Biochemist: This site on a STAS domain-containing protein from Pseudonocardia mixes exposed hydrophobic side chains with charged ones. How does a nanobody cover the former without leaving the latter short of partners?

The target is: MEEARPVHPPEPVTSSAREYSRDGLAEMLAVRPAPGLALLMLFGEIDLTGSADVGAWVEGQEADRVVLDLSDVGFVAARAARRLAEAQQTLRRRGSVVRVVVSGNPVLSRVLRLVGSFDLYDSVAAACR

The starting nanobody is: QVQLVESGGGSAQPGGSLRLSCAVSGSLSDLLDMGWFRQAPGKQRELVARIDALLDEINYADSVKGRFTISRDNGWNTVYLQSNSLKPEDSAVYYCNVVKINRRRREVEEYWGQGTQVTVSS

Co-folded model of the target and the binder:
């Protein structure tokens, strides 16, 4: 249900879950553009050393819809992709719809298809609707 | 960087209309939100109308619902506020607002125009 917001501007979409992995090249930003929607943006590379931290961060998010945006991820090791599949499964068991954005990266798309049942989208906007 | 320039403000009689425009330039990738806010002297800035860019959904403040209409062009280069049935309490500086993600800085960024005055005679 959409309602006009009063006195204060709408809360900017928060970036409260911005994290830096010490042993990885990945950065993570959580944005909540609407009630019940979490946009989880990953940046950089997700190698073997960062895969557990990234997976834990993803699976710890609470929302009715979770959109995992890999548009700025250059590389995902197979073990990291499997960890993301596990995080997705955990979120789905909690009742979340999980969608994944892979924009213009056919190698990443192939890795993800080999390791899990990801619901892949070409854009954040499509995945959020 | 995003730049916002409002226009279309001015004076109106009660019951009149004004159409506000906001010209938006710069990078609009990862747009989250566009809208109009207003601020009367001595009051806090308040939401008037907004469009959620991800869901393409519109919200209005209760005080303007049914009288004001927000719209945009297909490219999000211009956002409009058609302000009908104006009342003296609508007098304020009206600001255009954009919220977007800056992927390089890993931040949510918020931009404001300099504002355009709307004055409705009492």
């Amino acid at each position: 249900m959409e309602e006009a917001r009063p006195v204060h501007p709408p809360e900017p979409v928060t970036s409260s879950a911005r994290e830096y992995s010490r042993d990885g090249l990945a950065e993570m930003l959580a944005v909540r553009p609407a009630p019940g929607l979490a946009l989880l943006m990953l940046f950089g590379e997700i190698d073997l050393t960062g895969s557990a931290d990234v997976g834990a961060w993803v699976e710890g998010q609470e929302a009715d819809r979770v959109v995992l945006d890999l548009s700025d991820v250059g590389f995902v090791a197979a073990r990291a992709a499997r960890r993301l599949a596990e995080a997705q499964q955990t979120l789905r068991r909690r009742g979340s719809v999980v969608r994944v954005v892979v924009s213009g990266n056919p190698v990443l798309s192939r890795v993800l298809r080999l390791v899990g049942s990801f619901d892949l989208y070409d854009s954040v906007a499509a995945a959020c609707r | 960087q995003v730049q916002l320039v409002e226009s279309g403000g001015g004076s109106a009689q009660p019951g009149g209309s004004l159409r506000l425009s906001c010209a938006v330039s710069g990078s609009l990738s990862d747009l989250l939100d566009m809208g109009w806010f207003r601020q009367a002297p001595g009051k806090q800035r308040e939401l008037v109308a907004r469009i959620d860019a991800l869901l393409d959904e519109i919200n209005y403040a209760d005080s303007v619902k049914g009288r004001f209409t927000i719209s945009r062009d297909n490219g999000w280069n211009t956002v409009y506020l058609q302000s009908n049935s104006l009342k003296p309490e609508d007098s304020a500086v009206y600001y255009c607002n954009v919220v977007k993600i800056n992927r390089r800085r890993r931040e949510v960024e918020e931009y404001w125009g300099q504002g355009t005055q709307v004055t409705v005679s009492s």

Structural biologist: All structures and outcomes here are computed, not measured. Numbering is sequential along each chain, not by an antibody scheme. Initially, the binder's CDR2 residues Leu54 and Leu55 lie against target Cys128. In CDR3, Ile101 covers target Val31 and Met41, Arg103 pairs with target Asp69 and Asp72, and Arg106 with target Glu27.

Biochemist: The first trial puts phenylalanine in place of Asp33 and glutamate in place of Val99. What happens?

Structural biologist: Predicted affinity is much higher, making this the current lead. Neither old residue has a steady contact. Phe33, in CDR1, meets target Val13, Thr14 and Pro33, while Glu99, in CDR3, hydrogen-bonds to target Thr14 and the Val13 backbone. The pose shifts too, and neither edit can take sole credit.

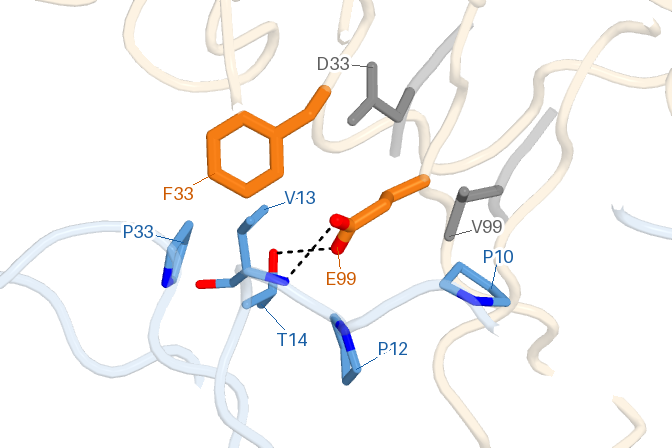
Phenylalanine in place of Asp33 and glutamate in place of Val99, with old side chains gray, new ones orange and target residues, including Val13, Thr14 and Pro33, blue. These views use one predicted model apiece and draw its polar contacts as dashes; a bond that most other predictions lack is treated as absent in the text.

Biochemist: What about asparagine in place of Asp52, in CDR2?

Structural biologist: It comes out ahead in the prediction and is kept. Aspartate only grazes target Pro33 and Ala34, whereas asparagine hydrogen-bonds to the Pro33 backbone. Its amide can donate to a carbonyl, which a carboxylate cannot, and that probably explains the gain.

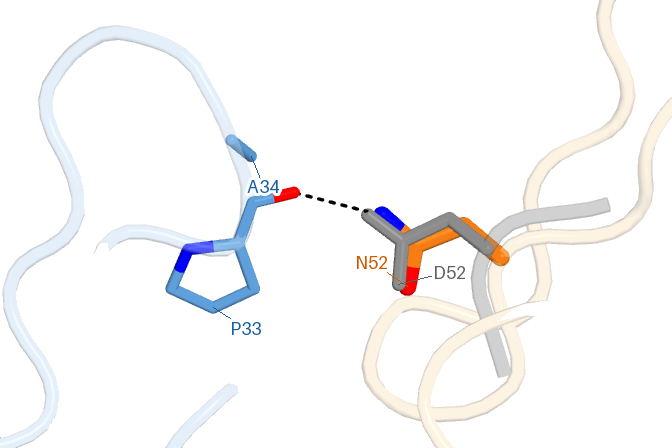
Asparagine in place of Asp52, beside target Pro33 and Ala34.

Biochemist: And methionine in place of Phe33?

Structural biologist: That is predicted to be neutral, so Phe33 stays. In the current lead the ring only brushes target Thr14 and Pro33, so little seems lost when methionine finds no lasting contact.

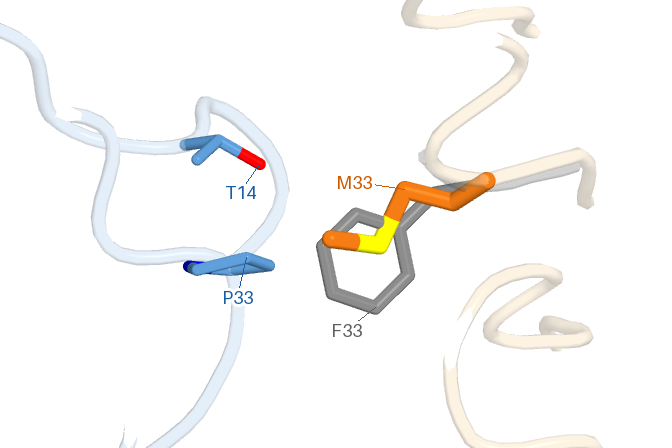
Methionine in place of Phe33, with target Thr14 and Pro33.

Biochemist: Methionine in place of Leu54?

Structural biologist: The modelled interaction gets weaker. Leucine touches target Pro33 and Cys128, and its backbone hydrogen-bonds to target Arg129. Methionine also reaches target Leu39 and Val124, but the pose moves, and binder residues 53 and 54 both lose their backbone bonds to Arg129. The extra hydrophobic contact apparently does not repay that.

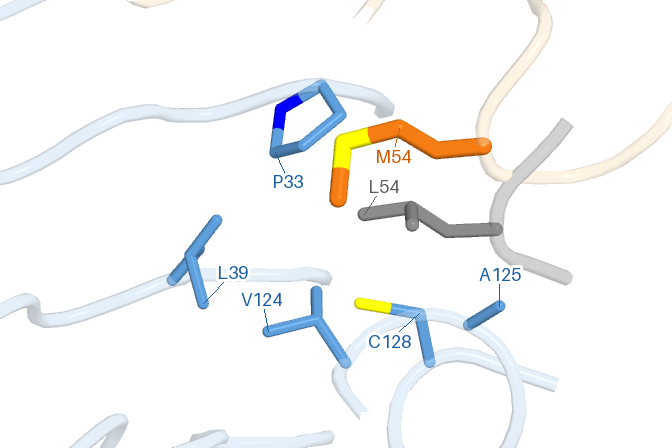
Methionine in place of Leu54, among target Pro33, Leu39, Val124 and Cys128.

Biochemist: Histidine in place of Leu54, with phenylalanine in place of Leu55?

Structural biologist: The calculation strongly disfavors the pair. His54 retains target Pro33 and Cys128, and Phe55 extends from Cys128 to target Ala34, Leu37 and Arg65. Yet both backbone bonds to Arg129 disappear, perhaps because the rings fit this spot poorly.

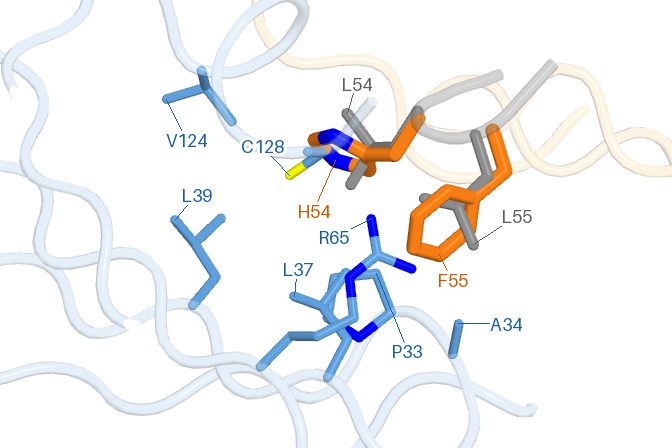
Histidine in place of Leu54 and phenylalanine in place of Leu55, near target Pro33, Leu37, Arg65 and Cys128.

Biochemist: How about isoleucine in place of Leu31, with aspartate in place of Asn52?

Structural biologist: Predicted affinity is much lower. Position 31, in CDR1, has no steady contact either way. Asp52 gives up the bond to the target's Pro33 backbone, and binder Glu99 loses target Val13 and Thr14. That fits the earlier preference for asparagine, although isoleucine may contribute.

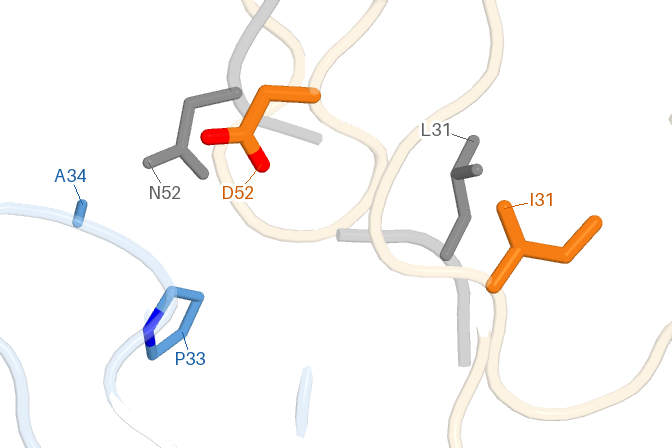
Aspartate in place of Asn52 and isoleucine in place of Leu31, with target Pro33 and Ala34.

Biochemist: Isoleucine in place of Glu57?

Structural biologist: The prediction is essentially unchanged, and the current lead stands. Neither side chain at this CDR2 position engages the target consistently.

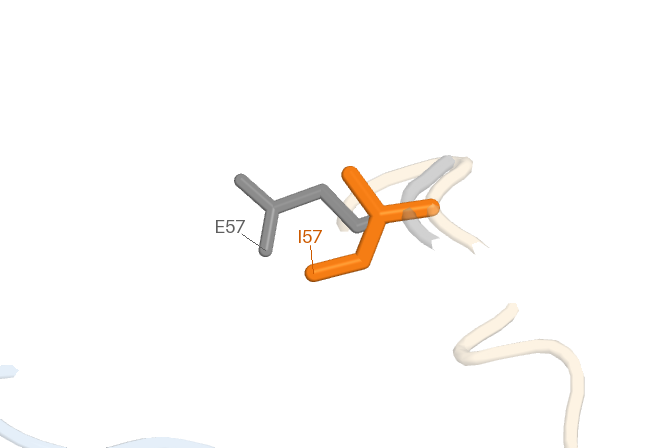
Isoleucine in place of Glu57, with no target residue near enough to draw.

Biochemist: Glutamate in place of Leu54, plus tyrosine in place of Glu107?

Structural biologist: Together they are predicted to be strongly deleterious. No reliable pose emerges, so the new contacts are unknown. Glu107, in CDR3, only skims target Leu29 beforehand. Putting a charge on leucine's nonpolar patch could be costly, but that is conjecture.

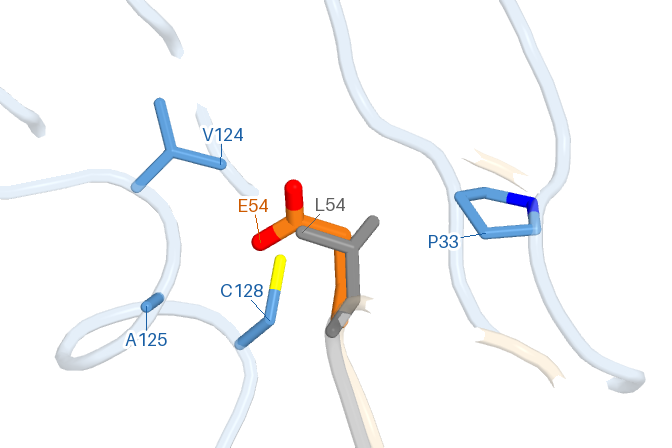
Glutamate in place of Leu54, with target Pro33, Val124 and Cys128.

Biochemist: Valine in place of both Leu54 and Arg106?

Structural biologist: Predicted affinity is about level, so neither is kept. Val54 holds target Pro33 and Cys128, but the backbone bonds to Arg129 go. Val106 loses the salt bridge to target Glu27 while still touching it and Phe43, and exchanges target Arg18 for Tyr20. A loss and a gain might be cancelling.

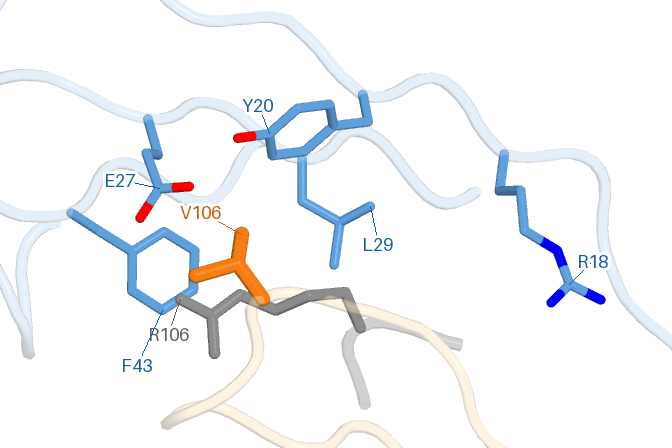
Valine in place of Arg106, near target Arg18, Tyr20, Glu27 and Phe43.

Biochemist: Threonine in place of Leu54, and leucine in place of Arg105?

Structural biologist: This trial comes out far behind in the prediction. Position 105, in CDR3, keeps its backbone bond to target Arg18. Thr54 still meets target Pro33 and Cys128, but the pose shifts and the Arg129 bonds are lost. The valine trial loses those too, so they cannot be the whole explanation. Threonine's polarity or the missing arginine may matter.

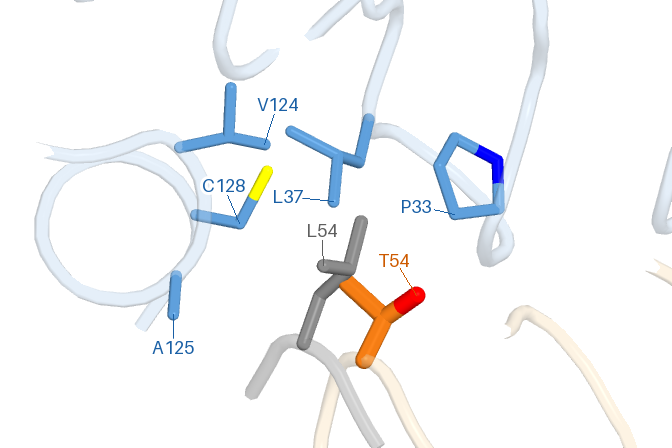
Threonine in place of Leu54, beside target Pro33, Leu37 and Cys128.

Biochemist: Valine in place of Arg106, now with arginine in place of Glu107?

Structural biologist: The modelled interaction gets stronger, and both enter the current lead. Val106 again lies against target Tyr20, Glu27 and Phe43, removing a positive charge from beside target Arg18. Arg107, like glutamate, hardly reaches target Leu29. In the shifted pose, binder Glu99 leaves target Thr14 for Ser16 and Arg18. Relief of repulsion may help, but neither edit is tested alone.

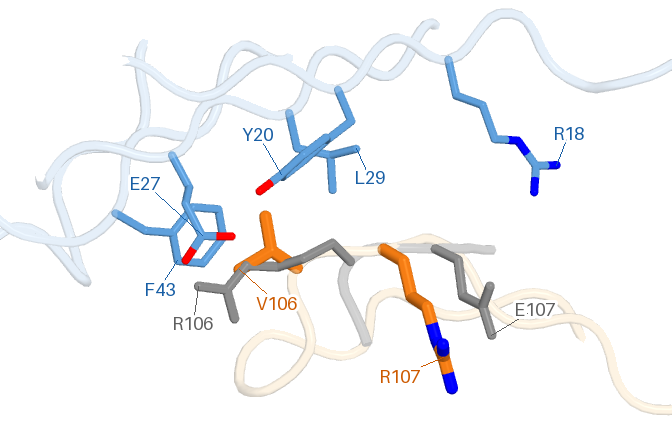
Valine in place of Arg106 and arginine in place of Glu107, with target Arg18, Tyr20, Glu27, Leu29 and Phe43.

Biochemist: Proline in place of Arg103, with tyrosine in place of Glu110?

Structural biologist: Predicted affinity is far lower. Arg103 lies across target Met41 and Phe43 and pairs with Asp69 and Asp72, while proline barely reaches that patch. Tyr110 contacts target Glu11 and Pro12, giving up glutamate's salt bridge to target Arg18. Both CDR3 edits remove charge pairs, a likely cause.

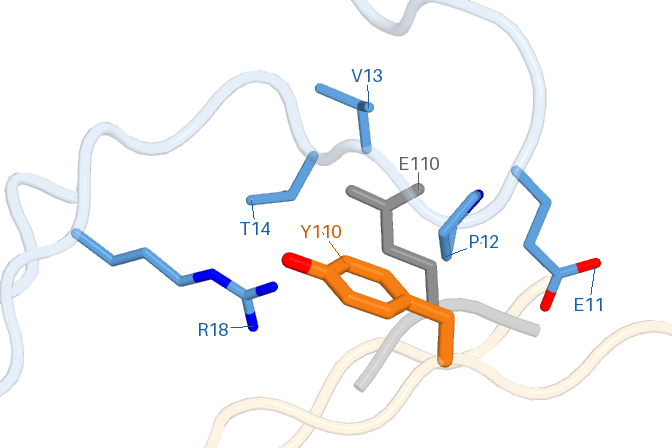
Tyrosine in place of Glu110, near target Glu11, Pro12 and Arg18.

Biochemist: Valine in place of Glu99, and arginine in place of Val106?

Structural biologist: The calculation shows no clear preference, so the current lead remains. Val99 loses glutamate's links to target Ser16 and Arg18. Arg106 keeps target Phe43 and moves to Leu25 and Ala26, bonding to the latter's backbone, which may compensate.

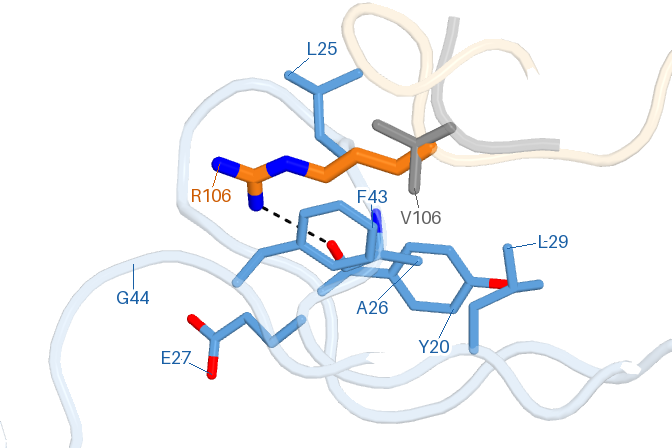
Arginine in place of Val106, with target Leu25, Ala26 and Phe43.

Biochemist: Lysine in place of Leu55, and isoleucine in place of Val108?

Structural biologist: They are disfavored by the calculation. Leu55 rests against target Leu37, Cys128 and Arg129. Lysine touches target Ala34 and bonds to the Cys128 backbone, but approaches target Arg65, probably at an electrostatic cost. Ile108, in CDR3, adds target Leu29 to valine's contacts with Arg18 and Val31.

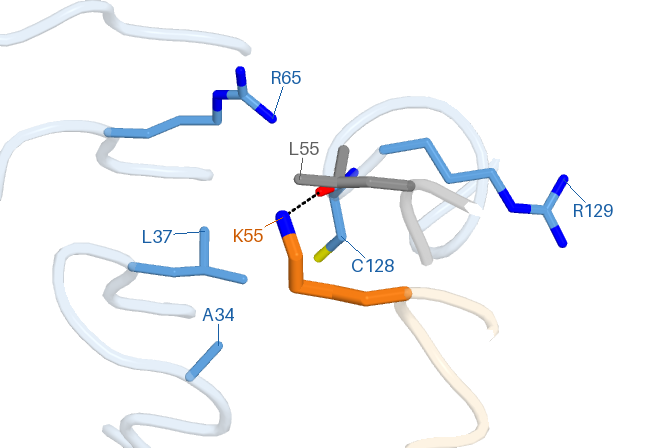
Lysine in place of Leu55, near target Ala34, Arg65 and Cys128.

Biochemist: Asparagine in place of Leu55, and phenylalanine in place of Arg107?

Structural biologist: The modelled interaction gets much weaker. Asn55 loses leucine's contacts and merely grazes target Ala34, position 107 stays marginal at target Leu29, and binder Arg103 slips off target Met41. Lost hydrophobic contact at 55 is a plausible cause, though not isolated.

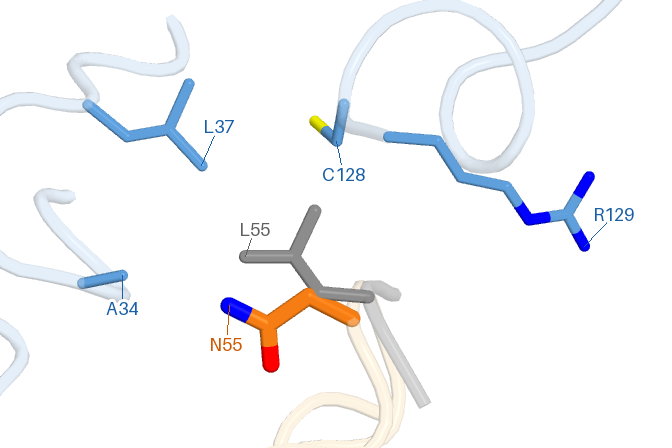
Asparagine in place of Leu55, with target Ala34, Leu37, Cys128 and Arg129.

Biochemist: Which design is best overall?

Structural biologist: The one carrying Phe33, Asn52, Glu99, Val106 and Arg107. Its predicted affinity is much higher than the starting design's, and its interface is modelled with confidence.

Its sequence is: QVQLVESGGGSAQPGGSLRLSCAVSGSLSDLLFMGWFRQAPGKQRELVARINALLDEINYADSVKGRFTISRDNGWNTVYLQSNSLKPEDSAVYYCNVEKINRRRVRVEEYWGQGTQVTVSS

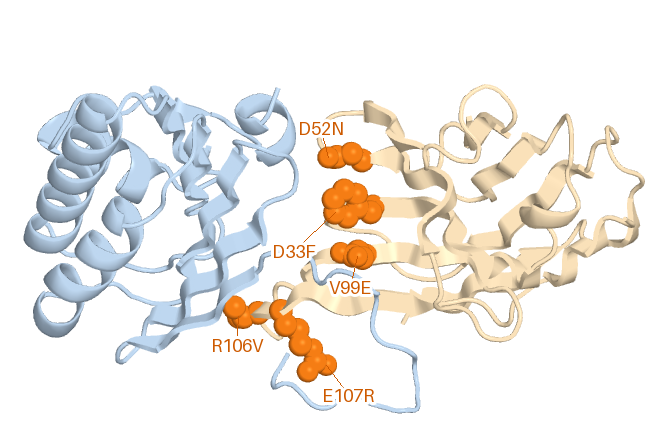
The final complex, with the target pale blue, the binder pale orange and side chains that differ from the start as orange spheres.

Biochemist: So what does this target want from a binder?

Structural biologist: In CDR2, the predictions favor a hydrogen-bond donor at 52 for the target's Pro33 backbone, and leucines at 54 and 55 for the patch around target Pro33, Leu37 and Cys128. In CDR3, the favored design has Arg103 facing target Asp69 and Asp72, glutamates at 99 and 110 facing target Arg18, and aliphatic residues at 101, 106 and 108 covering target Met41, Tyr20, Phe43 and Val31.

Binder positions 33 and 57 look tolerant, and 99 and 106 can change together. Although the evidence comes mostly from paired edits, the predictions argue against aspartate at 52, methionine at 54, polar or aromatic replacements for the two leucines, and removing the charge pairs at 103 and 110.